The target is a DUF2922 domain-containing protein from Lachnospiraceae, possibly a single domain of it: MEITKRSLVLVFGTPAGKEETITISNPGESLEGTQIKAVMDTVLATGAVGEKSAVDSIVGAKYVIQQVDEVNLEQA

The starting binder is a nanobody, numbered sequentially rather than by an antibody scheme: QVQLQESGGGLVQSGGSLRLSCAASRNLDEYIGMGWYRQAPGNQRELVASIWSNGRTYYVDSVKGRFTISRDIAENTVYLQMNSLNPEDTAVYYCKGQLIEYGPVVDYWGKGTQVTVSS

The two are predicted to dock like this:
Amino acid sequence: MEITKRSLVLVFGTPAGKEETITISNPGESLEGTQIKAVMDTVLATGAVGEKSAVDSIVGAKYVIQQVDEVNLEQA
Amino acid sequence: QVQLQESGGGLVQSGGSLRLSCAASRNLDEYIGMGWYRQAPGNQRELVASIWSNGRTYYVDSVKGRFTISRDIAENTVYLQMNSLNPEDTAVYYCKGQLIEYGPVVDYWGKGTQVTVSS
Repeated sequence: MEITKRSLVLVFGTPAGKEETITISNPGESLEGTQIKAVMDTVLATGAVGEKSAVDSIVGAKYVIQQVDEVNLEQA
Repeated sequence: QVQLQESGGGLVQSGGSLRLSCAASRNLDEYIGMGWYRQAPGNQRELVASIWSNGRTYYVDSVKGRFTISRDIAENTVYLQMNSLNPEDTAVYYCKGQLIEYGPVVDYWGKGTQVTVSS
């Protein structure tokens, strides 16, 4: 059983009352909730890549994991 | 190692165009986002345009309609197409990338590329 992709999905609220997401592929090790919260707080405070005010609240965060189980075709 | 390498700067006449490139050492989908900043002599470095990992783009008012940020994920490269250049666009242009490094957000910068617009 092999995990082939791990993505961290950050979900923010916008001033217009909609949601905006940031998806980060291969973040390395799984981050703890406090570390993820700190990242999201930084995005709120400074904006991602300096675009302030694009988002104004935290909705949530999740990992999305893809896993591949190879089937052995030689067993009868 | 995180490395960002800008290219495509140069001297251009007013009304001309340039395309800046920023080659990234990591896959672009590993970044929170990428952006272009510029710094004219005696000024602070200022945001010009940004693109988030989800494709969201942003431009400061002074470049809207003239500049376009884009990316090619297969080439690990972010671009800034600059059209209708004027002398006020003269600056060193820097590429910035934001990553999560063991938890905290970390900003990485390229060395910059000079853009000079003559009147």

The site spans a target strand (Glu20 to Ser25), a helix bearing Val39, Thr42 and Val43, and a loop from Gly47 to Val55. All structures and binding effects here are model predictions, and experiments might show otherwise. Every edit is to the binder, and each step is compared with the current lead, initially the starting design.

## Step 1: Gly33Ala + Arg56Lys + Lys96Pro + Ile100Ala

Gly33 and Lys96 graze target Val49, Arg56 forms a salt bridge with target Glu51, and Ile100 rests on target Ile24, Leu31 and Val39. Predicted affinity is much lower, and no reliable pose emerges. Lost hydrophobic bulk or a proline-distorted backbone could be responsible.

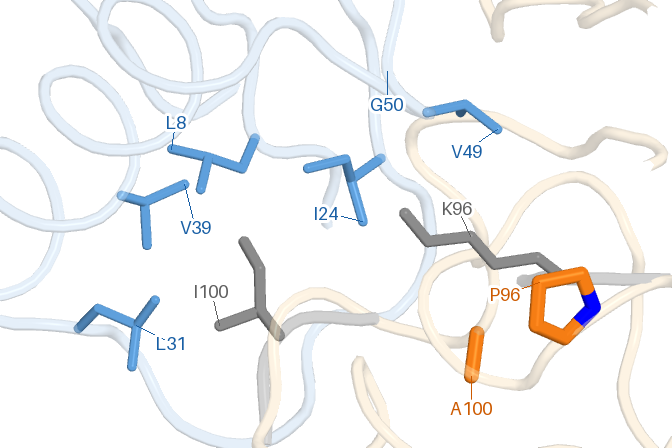
Ile100Ala and Lys96Pro, overlaid on the earlier pose near target Ile24, Val39 and Val49, with old side chains gray, new ones orange and target residues blue. Only one of the repeated predictions is pictured each time, with dashes for its possible hydrogen bonds; only those that persist from model to model count as bonds in the text.

## Step 2: Ile32Leu + Gly33Ile + Lys96Phe + Gln98Leu

Ile32 lies against target Ile22 and Ile24, Gly33 and Lys96 skim target Val49, and Gln98 hydrogen-bonds to that valine's backbone. The variant falls far behind in the prediction, with no dependable placement. Leucine cannot make glutamine's bond, and the added bulk may crowd the loop.

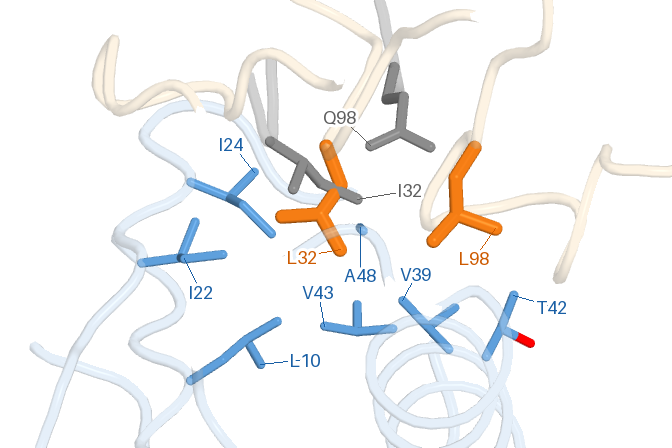
Ile32Leu and Gln98Leu near target Ile22, Ile24 and Ala48.

## Step 3: Asp29Thr + Ser53Thr + Gln98Ile + Tyr102His

These binder residues hydrogen-bond to target Ser25, Thr23, Val49 and Gln35, respectively. The set underperforms badly in silico. Its pose is too uncertain to reveal a cause.

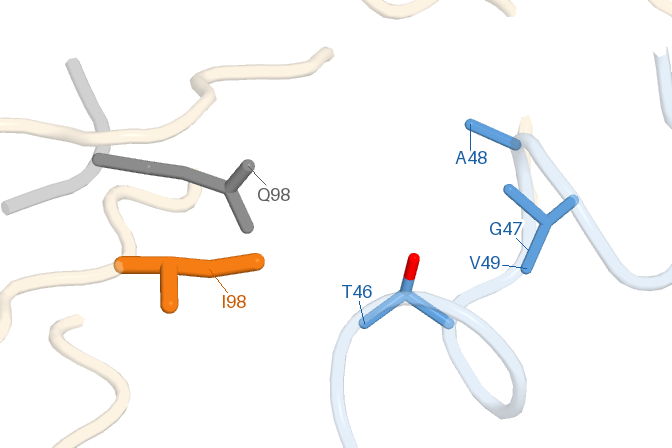
Gln98Ile near target Ala48 and Val49.

## Step 4: Ser50Asn

Ser50, in CDR2, sits against target Val49. This lone edit is predicted to destabilize the complex severely, leaving no trustworthy pose. The space beside the target loop probably cannot accommodate the larger amide.

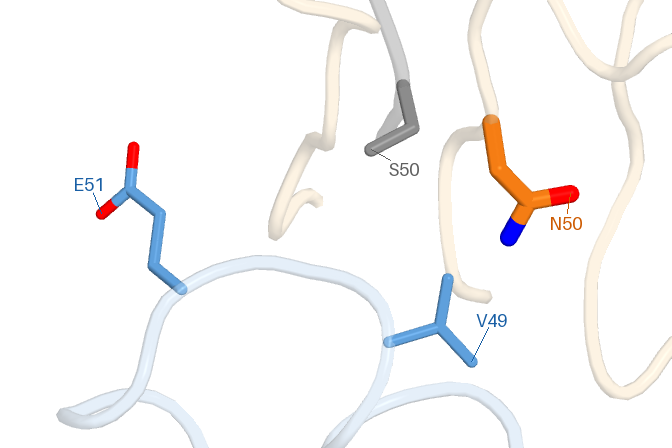
Ser50Asn near target Val49 and Glu51.

## Step 5: Ser53Asn + Gln98Ser + Gly103Asn + Val105Trp

Ser53 and Gln98 bond to the target backbone at Thr23 and Val49. Gly103 brushes the target helix, while Val105 covers target Val39 and Thr42. Predicted affinity is higher, and this becomes the current lead.

Trp105 extends its reach to target Val43 and Ala48. Asn53 keeps the backbone bond and adds contact with target Ile22, Ser98 bonds to the backbone of target Ala48, and Asn103 finds no lasting partner. The broad indole plausibly suits this nonpolar patch, though no edit can be credited alone.

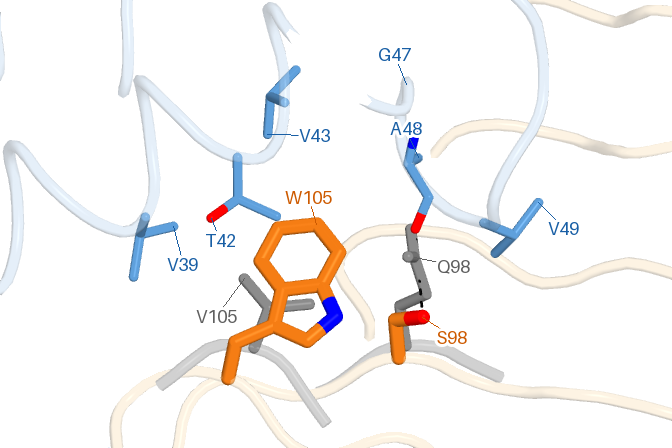
Val105Trp and Gln98Ser near target Val39, Val43 and Ala48.

## Step 6: Ser98Tyr

Ser98 hydrogen-bonds to the backbone of target Ala48. Tyrosine comes out far behind in the prediction, without a credible pose. Its rigid ring probably fits poorly against the loop and cannot put a hydroxyl where serine does.

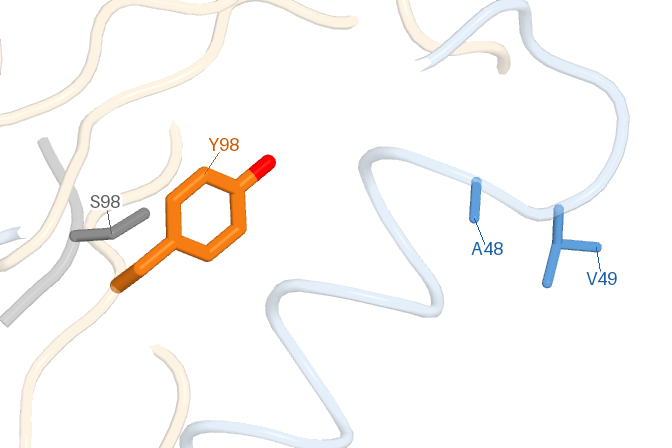
Ser98Tyr near target Ala48 and Val49.

## Step 7: Pro104Gly

Pro104, in CDR3, leans on target Val39. The edit is predicted to stabilize the complex and is carried forward. Gly104 makes no persistent target contact, so contacts do not explain the gain. A freer backbone may help neighboring Trp105 settle.

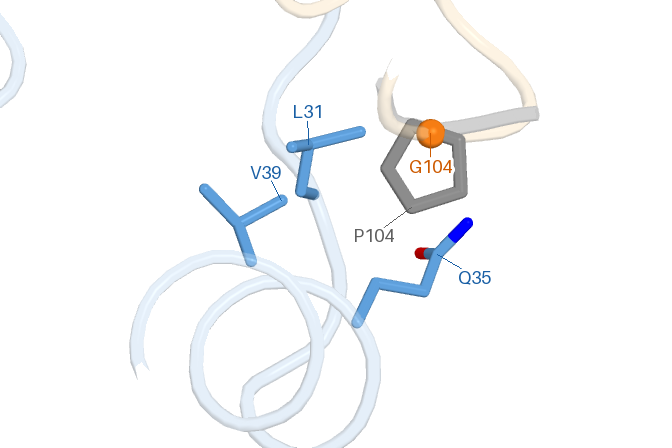
Pro104Gly near target Gln35 and Val39.

## Step 8: Asn54Thr + Trp105Tyr

Asn54 hydrogen-bonds to target Glu20 and the backbone of Thr21, while Trp105 spans target Val39, Thr42, Val43 and Ala48. Predicted affinity is much lower. Thr54 loses those bonds, and Tyr105 gives up target Val43, although it bonds to the Ala48 backbone. Both replacements may be too small for their tasks.

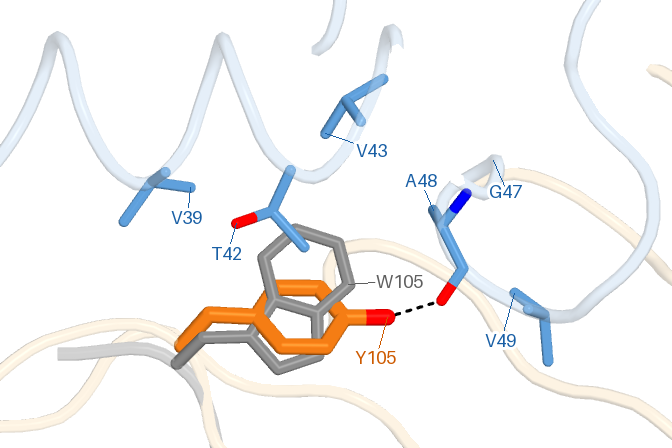
Trp105Tyr near target Val39, Val43 and Ala48.

## Step 9: Ile32Phe + Ile100Val

Ile32 now touches target Ala48, and Ile100 meets target Ile24, Leu31 and Val39. The pair strongly underperforms in silico. Phe32 gains target Ile22 and Ile24, but Val100 loses target Leu31, and binder Asn53 leaves target Ile22. The ring may displace its neighbors, or valine may underfill the patch.

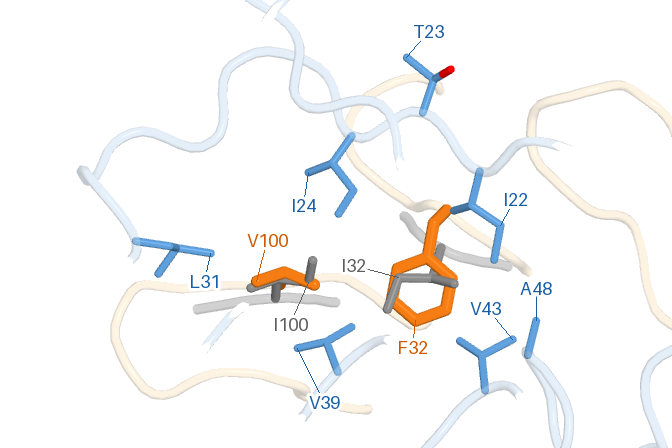
Ile32Phe and Ile100Val near target Ile22, Ile24, Leu31 and Val39.

## Step 10: Tyr58Thr + Tyr102Leu

Tyr58 lies against target Glu51 and Lys52, and the backbone of Tyr102 bonds to target Gln35. The variant comes out far behind in the prediction. Leu102 keeps its bond, but Thr58 loses steady contact, and binder Trp52 lets go of target Glu51. The Tyr58 ring may hold that long side chain in place.

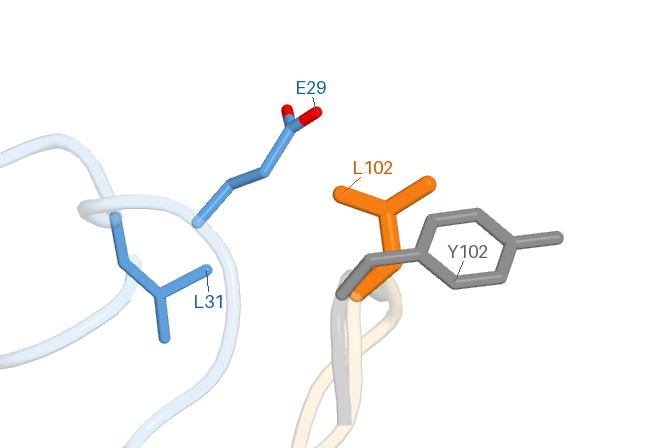
Tyr102Leu near target Glu29 and Leu31.

## Step 11: Glu30Lys + Gly33Phe + Lys96Arg + Ser98Asn

Glu30 touches target Asn26, and Gly33 lightly meets the target loop, whose backbone Lys96 and Ser98 bond at Val49 and Ala48. Predicted affinity is far lower, with no convincing pose. Enlarging several residues beside the same loop may overcrowd it.

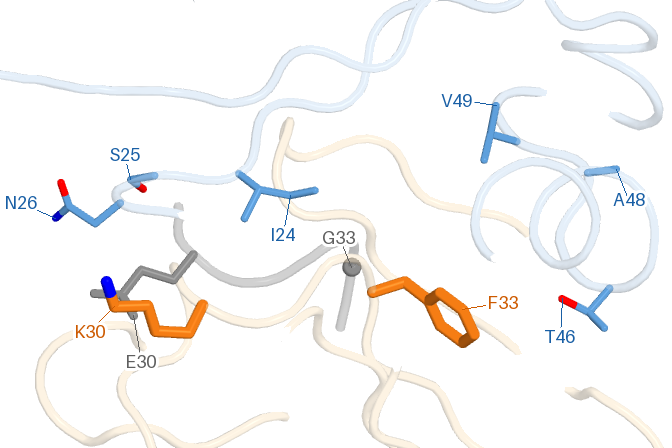
Glu30Lys and Gly33Phe near target Asn26, Ala48 and Val49.

## Step 12: Asp29Tyr + Tyr31Phe

Asp29 pairs backbone to backbone with target Ser25 and makes further contact with it, while Tyr31 grazes target Ile24. The pair outperforms the current lead in silico and replaces it. Tyr29 retains only the backbone pairing, and Phe31 remains peripheral. The contacts offer no explanation, though shedding a charge and a hydroxyl could lower the cost of displacing water.

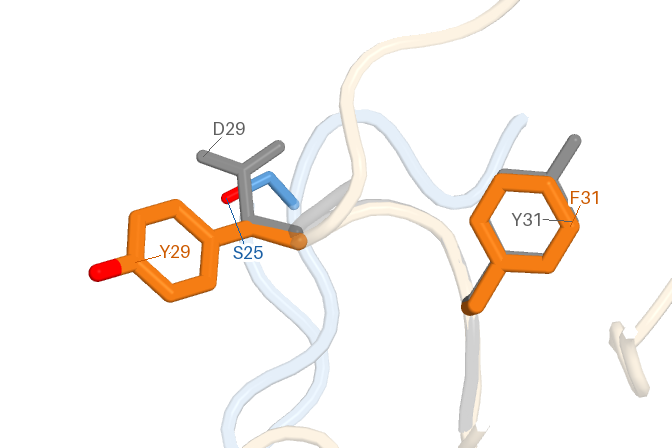
Asp29Tyr and Tyr31Phe near target Ser25.

## Step 13: Tyr29Phe + Gly35Ala + Asn54Leu + Tyr58Asn

Tyr29 pairs with target Ser25, Gly35 skims target Val49, Asn54 bonds to target Glu20 and Thr21, and Tyr58 covers target Glu51 and Lys52. These edits are predicted to destabilize the complex greatly.

Phe29 keeps the pairing and Ala35 presses on target Val49, but Leu54 only rests on target Thr21 and Asn58 disengages. Binder Tyr37, Ser50 and Trp52 lose bonds to target Val49 or Glu51. The added nonpolar contact apparently cannot replace this polar network.

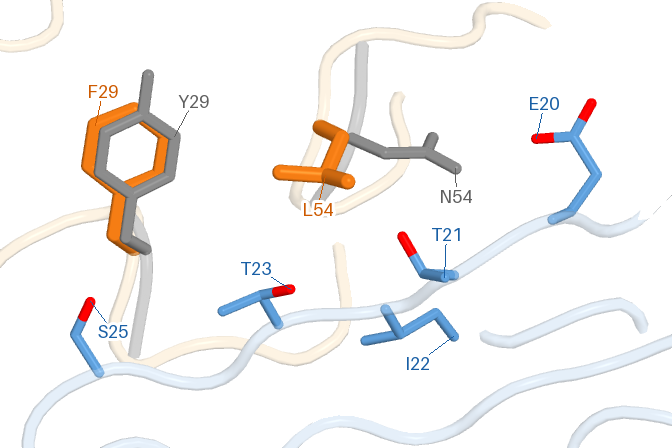
Tyr29Phe and Asn54Leu near target Glu20, Thr21 and Ser25.

## Step 14: Asn53Ser + Ser98Tyr + Tyr102His + Trp105Arg

Asn53 engages target Ile22 and Thr23, Ser98 bonds to target Ala48, Tyr102 brushes target Gln35, and Trp105 covers the helix patch. The variant severely underperforms in silico, and its placement is unresolved. Ser98Tyr, costly alone in step 6, may suffice to explain this, and arginine also brings charge to a largely nonpolar surface.

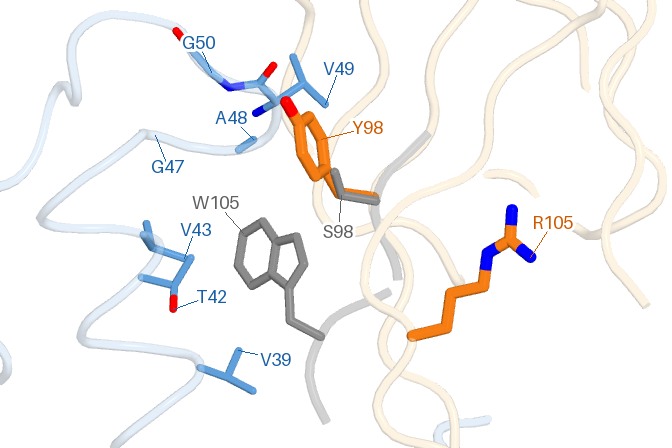
Trp105Arg and Ser98Tyr, overlaid on the earlier pose near target Val39, Val43 and Ala48.

## Step 15: Ser98Arg + Tyr102His + Asn103Gly + Gly104Tyr

Ser98 bonds to target Ala48, while binder residues 102 to 104 make little or no target contact. Predicted affinity is essentially unchanged, and the current lead stays.

Arg98 keeps the backbone bond and adds target Thr46 and Val49. The other new residues only graze the target, and binder Ile100 leaves target Ile24 and Val39, so gains and losses may cancel. Position 98 can apparently hold a long, flexible donor in this combination.

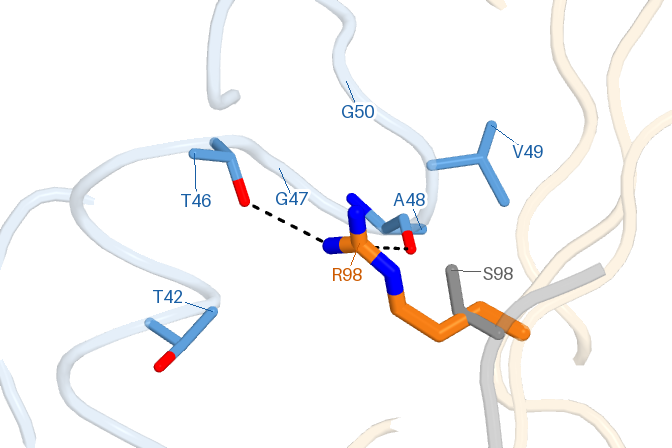
Ser98Arg near target Thr46, Ala48 and Val49.

## Step 16: Tyr29Asp + Asn53Ser + Gly104Pro + Trp105Val

These edits restore starting residues. Tyr29 pairs with target Ser25, Asn53 meets target Ile22 and Thr23, Gly104 stands clear, and Trp105 spans the helix patch. Predicted affinity is much lower. Ser53 loses target Ile22, Val105 loses target Val43 and Ala48, and Pro104 touches target Ala38. Reduced coverage and a stiffer CDR3 may both contribute.

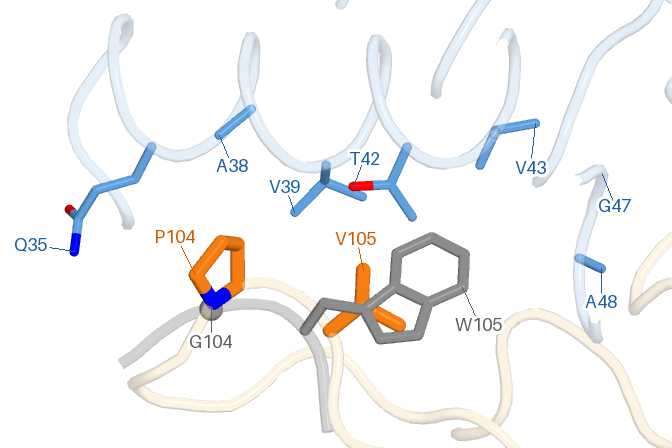
Trp105Val and Gly104Pro near target Ala38, Val39, Val43 and Ala48.

## What this target wants from a binder

The best design is the lead from step 12: QVQLQESGGGLVQSGGSLRLSCAASRNLYEFIGMGWYRQAPGNQRELVASIWNNGRTYYVDSVKGRFTISRDIAENTVYLQMNSLNPEDTAVYYCKGSLIEYNGWVDYWGKGTQVTVSS

It carries Asp29Tyr + Tyr31Phe + Ser53Asn + Gln98Ser + Gly103Asn + Pro104Gly + Val105Trp. Its predicted affinity is far higher than that of the start, and its interface is modelled with confidence.

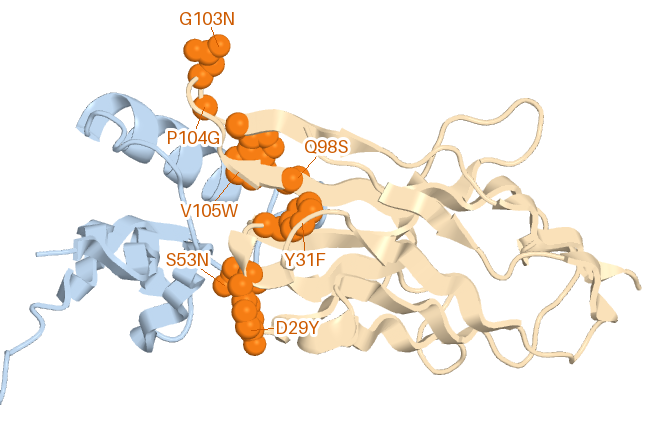
The final complex, with the target pale blue, the binder pale orange and side chains that differ from the start as orange spheres.

The predictions favor broad hydrophobic coverage: binder Trp105 across target Val39, Thr42, Val43 and Ala48, Ile100 against target Ile24 and Val39, and Trp52, never edited, between the target's strand, helix and loop.

They also favor polar partners for the target's exposed backbone. Binder Asn53 and Asn54 bond along the strand, position 29 pairs with target Ser25 through its main chain, and Tyr37, Lys96 and Ser98 hold the loop at target Ala48 and Val49. Binder Ser50, Trp52 and Tyr58 surround target Glu51, while Arg56 forms a salt bridge with target Glu20.

The single edits argue for glycine over proline at binder position 104, and against asparagine at 50 or tyrosine at 98. Less certainly, because the edits come in groups, the predictions discourage enlarging Gly33, shrinking Ile100 or Trp105, and giving up the Asn54 amide or the Tyr58 ring.